# Reading a minibinder's interface with a myosin light chain

The target was the catalytic light chain of smooth muscle myosin, from a chordate: ADFSDDRITECQEAFELFDRSAEGKVFLGQVGDILRALGQNPTNGDVTKVLGNPPKEELATKQVSFSEFLPMLAQIERQTEHGSYEDFVEGLRVFDKENNGKIMGAELRHVLSTLGEKMSEEEVEESLLQGQQDPNGCIHYEEFSKYLLEG

The starting binder was a helical protein of 92 residues: SEEKVAELMDQLEAKMKELSKAQDKLEAKPTKEAYKELKSLFAEILLIILKLYKESKSKIMKRFAKNKMKQIVRELFENGIDEFEQKEKENN

Modelled complex:
Amino acid sequence: ADFSDDRITECQEAFELFDRSAEGKVFLGQVGDILRALGQNPTNGDVTKVLGNPPKEELATKQVSFSEFLPMLAQIERQTEHGSYEDFVEGLRVFDKENNGKIMGAELRHVLSTLGEKMSEEEVEESLLQGQQDPNGCIHYEEFSKYLLEG
Amino acid sequence: SEEKVAELMDQLEAKMKELSKAQDKLEAKPTKEAYKELKSLFAEILLIILKLYKESKSKIMKRFAKNKMKQIVRELFENGIDEFEQKEKENN
Repeated sequence: ADFSDDRITECQEAFELFDRSAEGKVFLGQVGDILRALGQNPTNGDVTKVLGNPPKEELATKQVSFSEFLPMLAQIERQTEHGSYEDFVEGLRVFDKENNGKIMGAELRHVLSTLGEKMSEEEVEESLLQGQQDPNGCIHYEEFSKYLLEG
Repeated sequence: SEEKVAELMDQLEAKMKELSKAQDKLEAKPTKEAYKELKSLFAEILLIILKLYKESKSKIMKRFAKNKMKQIVRELFENGIDEFEQKEKENN
């Protein structure tokens, strides 16, 4: 309705990435991820609300079409920005014990590498942390958050 | 490649189902084993997301991977994994 032709094309492209059978429909449980592919960062509660608070069983069984998806996107776009840069920064601030805007890169690397028994510290460093540490080995998590969000 | 991205998406979907079941188990009975299972699943999911980001040439898919990572990190904190890890360090 209020989307430009270019925006509609982008929305269709994102929807199609999740429509694996090419039947023009996705499951309710996939809507949140399509929203994220389109730049939104809703909480799970936000997604549940826009879906109409369905029973958990319907997430894997009930489907929506592209035309049904677009109003859901429009609804999410109208709410206050959620899951934004500020939310990610706040999550990382929990680890900032000195309240100086930094976390230790070694601690974040350790958490990521120990959470993934199959993930080496080299893979974490190359994939996520490369070039993000200052000379003291600390990550400036506001800049890191921008790096991740801007991609 | 598009084939590798599709495989990673299948792996992600499967692991997210395992995560949901593990979260239900933790809510029902918050044991050390339940926390360790959840921690391992979060790590596997984050690895899959990082591989998606690295392997995809699609701007839309890279954007998905970054926003999915934010979701997973938020859930990690909401499930108390950071508090559990802190408590384990203090008990050593």

The site combined hydrophobic residues, such as the target's Phe18, Phe88 and Leu128, with charged ones, such as its Glu10, Asp33 and Arg36. The binder's third helix supplied most of the contacts. Every structure and binding outcome here was computed, not measured.

Each trial mutated the template, meaning the best binder so far, and was compared with it.

## Trial 1: Arg63 and Glu75

Lysine in place of Arg63, with proline in place of Glu75, produced much weaker predicted binding. In the third helix, Arg63 had formed a salt bridge with target Glu10 and a hydrogen bond to the backbone of target Ala37, while Glu75 hydrogen-bonded to target Asn44. The variant could not be placed reliably. Lysine's smaller charged group or proline's disruption of the helix could be responsible.

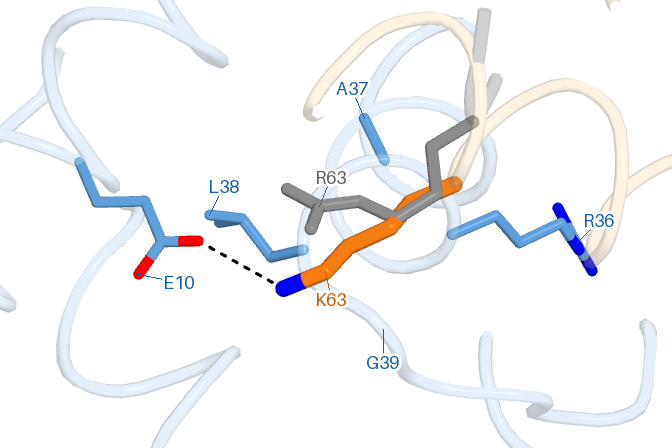
Lysine in place of Arg63 near target Glu10 and Ala37, with the old side chain gray, the new one orange and target residues blue. Each close-up shows one of several predicted models, with close polar atoms joined by dashes; the discussion ignores those that don't recur across predictions.

## Trial 2: Tyr53

Phenylalanine in place of Tyr53 modified the second helix, and predicted affinity held steady. Neither ring made lasting contact with the target, so the hydroxyl was probably dispensable. The template stayed.

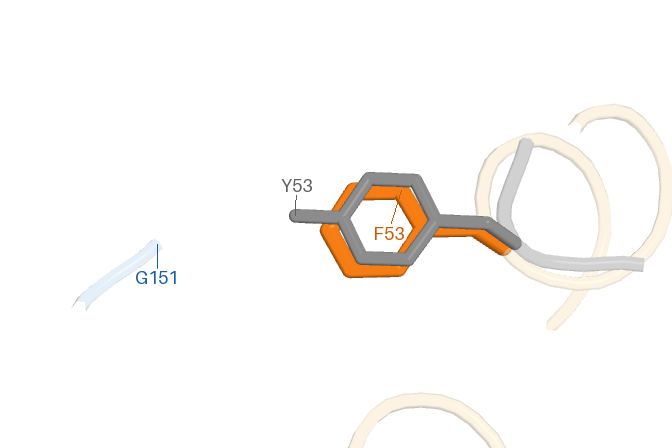
Phenylalanine in place of Tyr53, shown with target Gly151.

## Trial 3: Leu47 and Leu50

In silico, phenylalanine in place of both Leu47 and Leu50 left affinity about the same. Phe47 kept target Met119 and added Val124 and Leu128. Phe50 retained target Leu128 but exchanged Met119 and Ser127 for Leu148, and binder Lys54 lost its salt bridge to target Glu126. The surface seemed to tolerate rings without rewarding them, and the leucines stayed.

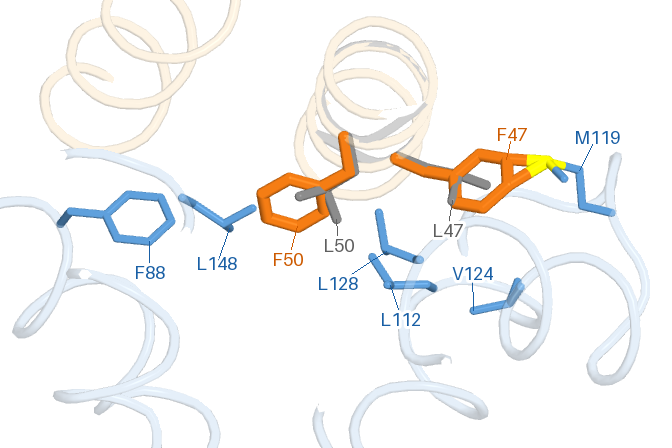
Phenylalanines in place of Leu47 and Leu50 near target Met119 and Leu128, with the old binder overlaid on the new pose.

## Trial 4: Val73 and Lys87

The binder with isoleucine in place of Val73 and glutamate in place of Lys87 roughly matched the template in predicted binding. Ile73 rested against target Phe88 as valine had, and neither residue at position 87 engaged the target steadily. Neither mutation was kept.

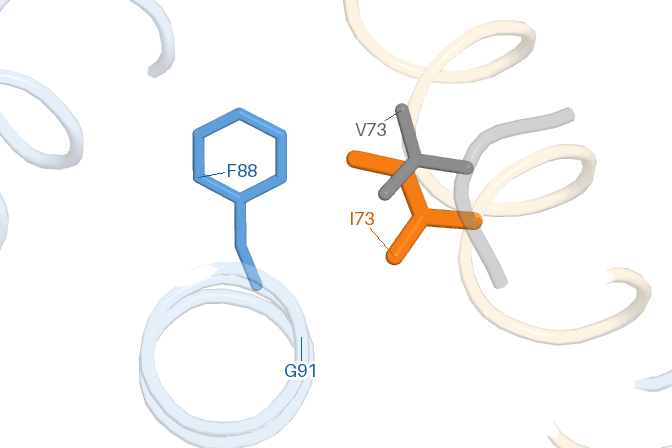
Isoleucine in place of Val73, with target Phe88 and Gly91.

## Trial 5: Asp10, Lys39 and Arg63

Given glutamine in place of Asp10, asparagine in place of Lys39 and histidine in place of Arg63, the binder was predicted to bind more loosely. Asp10 had paired with target Arg20, Lys39 had lain against target Leu115, and Arg63 had paired with target Glu10. No dependable pose emerged. Removing those charge pairs may have hurt, though no single mutation can be blamed.

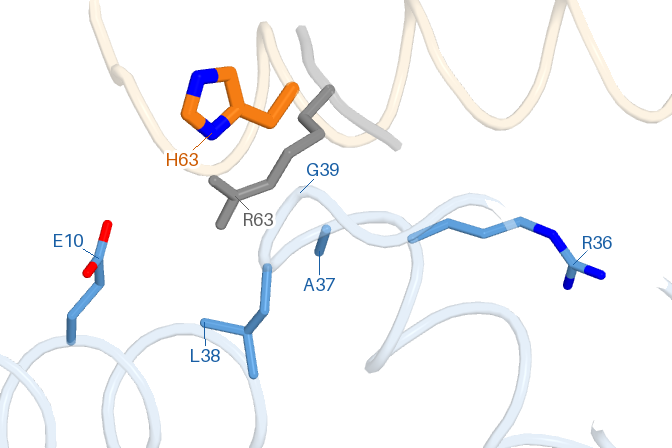
Histidine in place of Arg63, with target Glu10 and Arg36 through Gly39.

## Trial 6: Ile60, Lys66 and Lys70

Leucine in place of both Ile60 and Lys66, with arginine in place of Lys70, produced essentially unaltered predicted binding. Leu60 stayed against target Glu13, Ala14 and Leu17, trading Ala37 for Glu10. Position 66 moved from target Gly151 to Leu148 and Leu149, while Arg70 left Leu149 for Ser84 and Phe88. These exchanges apparently balanced, and the template stood.

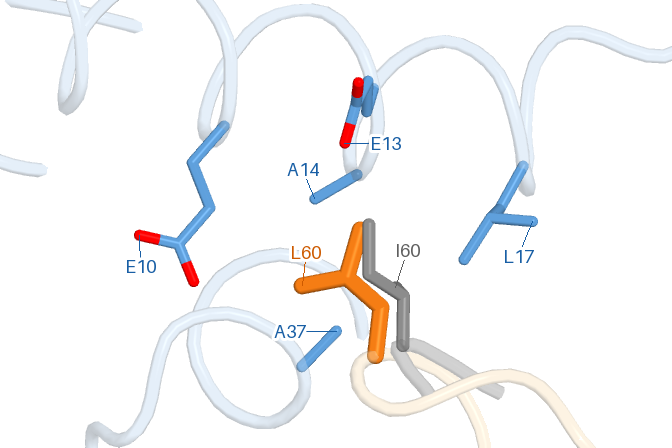
Leucine in place of Ile60, with target Glu10, Glu13, Ala14, Leu17 and Ala37.

## Trial 7: Phe77

Leucine in place of Phe77 altered the third helix, and predicted affinity rose. The ring had contacted target Gly91, whereas leucine also reached Asp87 and Glu90. The smaller, more flexible side chain may have settled better against that target helix, even though binder Lys54 lost its salt bridge. This variant became the template.

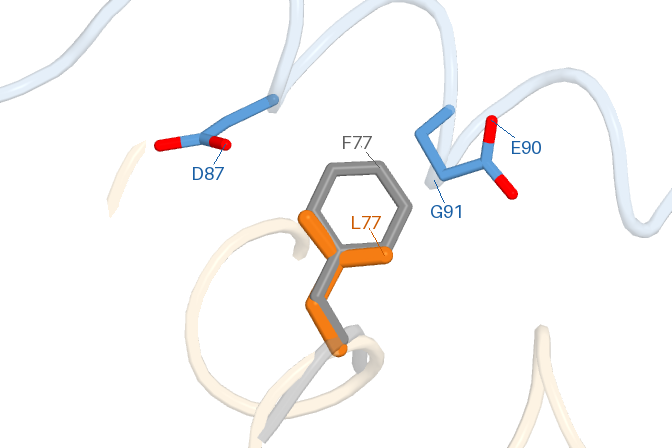
Leucine in place of Phe77 near target Asp87, Glu90 and Gly91, with the old binder overlaid on the new pose.

## Trial 8: Ser20, Leu50 and Lys87

In silico, arginine in place of Ser20, threonine in place of Leu50 and glutamate in place of Lys87 raised affinity. Position 50, modelled against target Phe144 in this template, now met Leu128. Arg20 only grazed target Asn44, and Glu87 found no steady partner. The contacts do not explain the gain. All three mutations were carried forward.

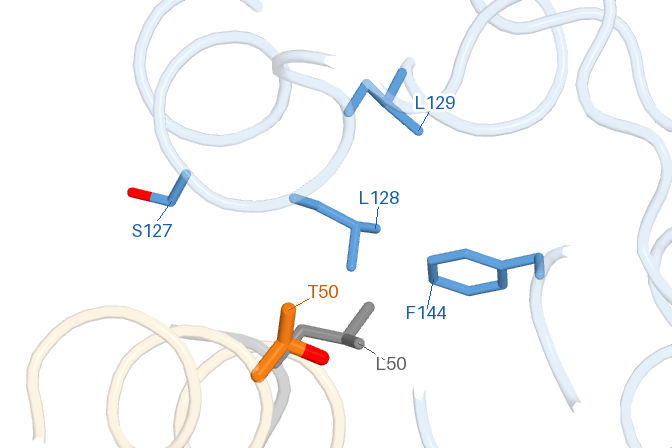
Threonine in place of Leu50, with target Ser127, Leu128, Leu129 and Phe144.

## Trial 9: Asp24 and Gln71

The binder with tyrosine in place of Asp24 and tryptophan in place of Gln71 underperformed the template in predicted binding. Tyr24 gave up a salt bridge to target Lys56 and gained nothing. Trp71 still leaned on target Arg36 but hydrogen-bonded to Asn44 instead. Losing the polar bonds to both basic residues may have outweighed new contacts elsewhere.

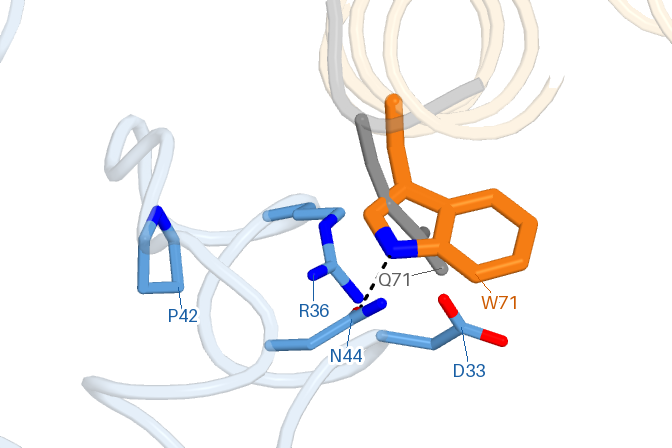
Tryptophan in place of Gln71, with target Asp33, Arg36, Pro42 and Asn44.

## Trial 10: Thr50 and Met69

Once it carried leucine in place of Thr50 and glutamine in place of Met69, the binder was expected to bind more tightly. The pose shifted, taking position 50 from target Leu128 to Glu123 and Glu126. Position 69 left target Phe88 and Leu148 for Ser127 and Gln130, hydrogen-bonding to the latter. Binder Lys70 also gained a hydrogen bond to the backbone of target Tyr147. Better polar pairing may explain the gain, and both mutations entered the template.

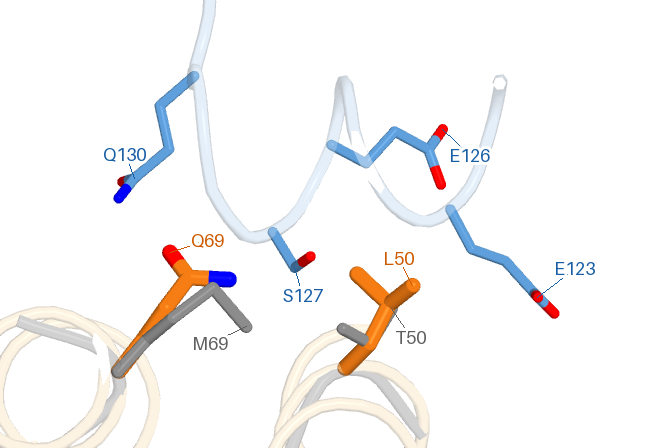
Glutamine in place of Met69 and leucine in place of Thr50 near target Glu123, Glu126, Ser127 and Gln130, with the old binder overlaid on the new pose.

## Trial 11: Ala43, Asn67 and Arg74

Serine in place of Ala43, aspartate in place of Asn67 and phenylalanine in place of Arg74 produced far weaker predicted binding, with no trustworthy pose. Ala43 had touched target Met119, and Asn67 had hydrogen-bonded to the backbone of target Arg36. Arg74 had bonded to target Asn41 and the backbones of Pro42 and Leu148. Neither aspartate nor phenylalanine normally donates side-chain hydrogen bonds, which suggests a cause.

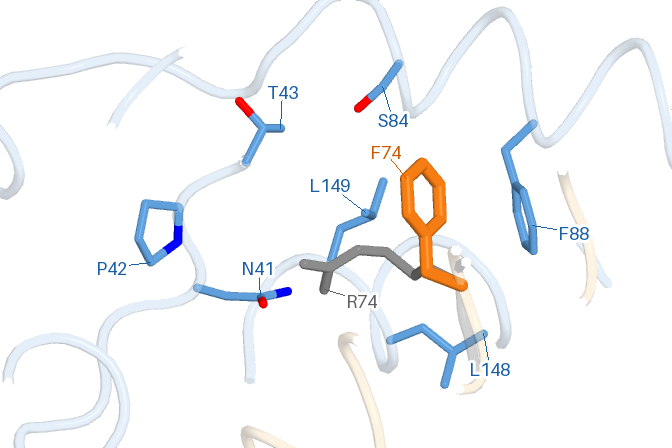
Phenylalanine in place of Arg74, with target residues including Asn41, Pro42, Phe88 and Leu148.

## Trial 12: Ala6 and Leu77

Glutamate in place of Ala6 and phenylalanine in place of Leu77 modified the binder, and predicted affinity fell sharply. Glu6 merely brushed target Arg20. Leu77 had by now settled against target Phe88 and Phe144, but the ring met Leu92 and Leu108 instead, and binder Leu76 and Ile81 lost contacts. This fits the preference for leucine in trial 7, although Glu6 may have contributed.

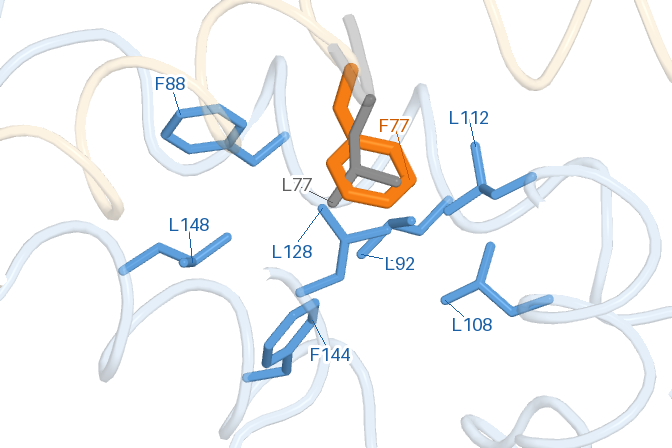
Phenylalanine in place of Leu77, with target residues including Phe88, Leu92, Leu108 and Phe144.

## Trial 13: Ile60 and Asn67

In silico, valine in place of Ile60 and methionine in place of Asn67 lowered affinity greatly. Val60 kept the same partners. Met67 spread along target Gly39, Gln40 and Asn41 but lost the hydrogen bond to the backbone of Arg36. That loss is the likelier cause, though it was not tested alone.

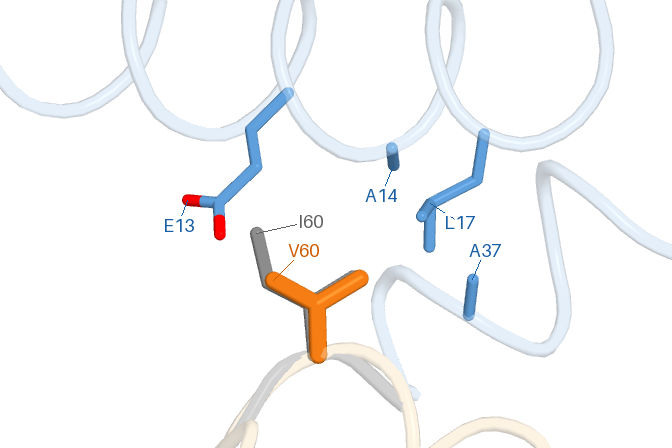
Valine in place of Ile60 near target Glu13, Ala14, Leu17 and Ala37, with the old binder overlaid on the new pose.

## Trial 14: Lys70

The binder with asparagine in place of Lys70 fell far short of the template in predicted binding. Lysine had hydrogen-bonded to the backbones of target Tyr147 and Glu150. The shorter asparagine bonded to target Asn41 and the Leu148 backbone instead. The pose shifted, and binder Leu47, Leu50 and Gln69 lost contacts. Since arginine had been tolerated in trial 6, length and positive charge probably matter here.

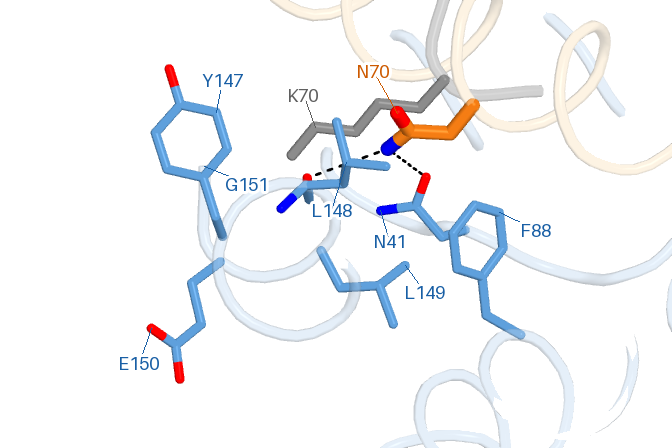
Asparagine in place of Lys70, with target residues including Asn41, Tyr147, Leu148 and Glu150.

## Trial 15: Glu44 and Lys68

With alanine in place of Glu44 and glutamate in place of Lys68, the binder was modelled as binding much more loosely. Glu44 had made only glancing contact with target Lys118. Lys68, however, had formed a salt bridge with target Asp33, and glutamate put a like charge there, probably turning attraction into repulsion.

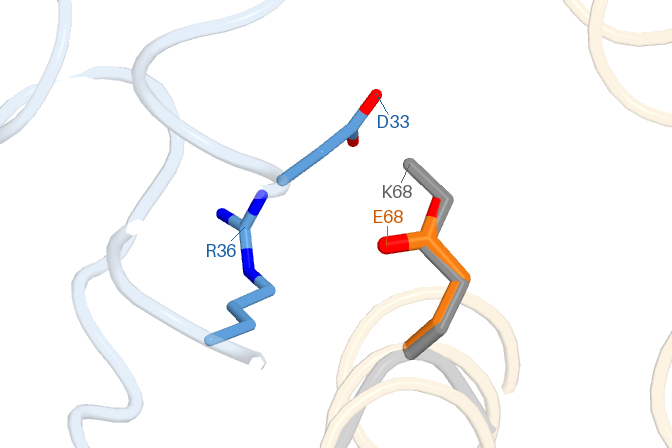
Glutamate in place of Lys68, with target Asp33 and Arg36.

## Trial 16: Lys68

Threonine in place of Lys68 produced much weaker predicted binding and no reliable pose. Even a neutral replacement was costly, suggesting that lysine's salt bridge to target Asp33 outweighed its closeness to the positive Arg36.

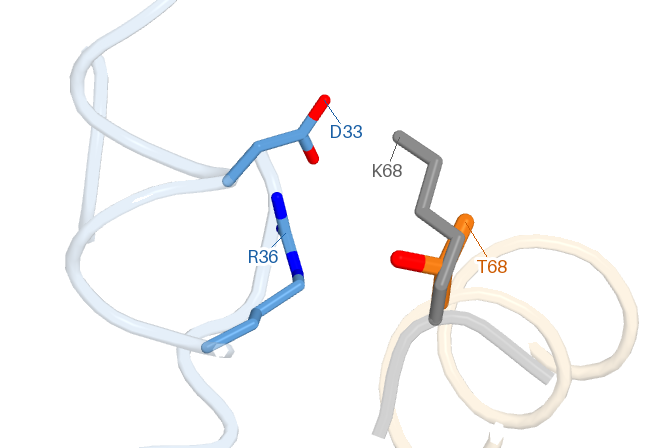
Threonine in place of Lys68 near target Asp33 and Arg36, with the variant overlaid on the earlier pose.

## What this target wants

The best design came from trial 10: SEEKVAELMDQLEAKMKELRKAQDKLEAKPTKEAYKELKSLFAEILLIILKLYKESKSKIMKRFAKNKQKQIVRELLENGIDEFEQEEKENN

It differed from the start at Arg20, Gln69, Leu77 and Glu87, and was predicted to bind far better, with a confidently modelled interface.

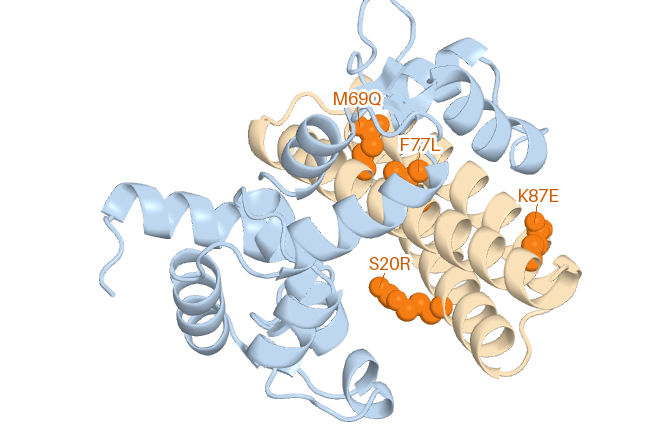
The final complex, with the target pale blue, the binder pale orange and changed side chains as orange spheres.

The predictions favor a third helix that combines polar anchors with hydrophobic packing. Single mutations gave the clearest evidence: lysine at 68 facing target Asp33, lysine at 70 reaching the target's C-terminal backbone, and leucine over phenylalanine at 77, finally beside target Phe88 and Phe144.

Combined mutations support, less directly, arginine at 63 for target Glu10, asparagine at 67 for the Arg36 backbone, glutamine at 69 for Gln130, and arginine at 74 for Asn41 and nearby backbone. They also favor aspartates at 10 and 24, opposite target Arg20 and Lys56. Binder Ile60 and Phe64 covered the target patch around Leu17, Phe18 and Ala37, though Phe64 was never varied.

The changes to avoid, by these predictions, are shortening the basic anchors, placing an acid opposite target Asp33, and trading hydrogen bonds for hydrophobic bulk.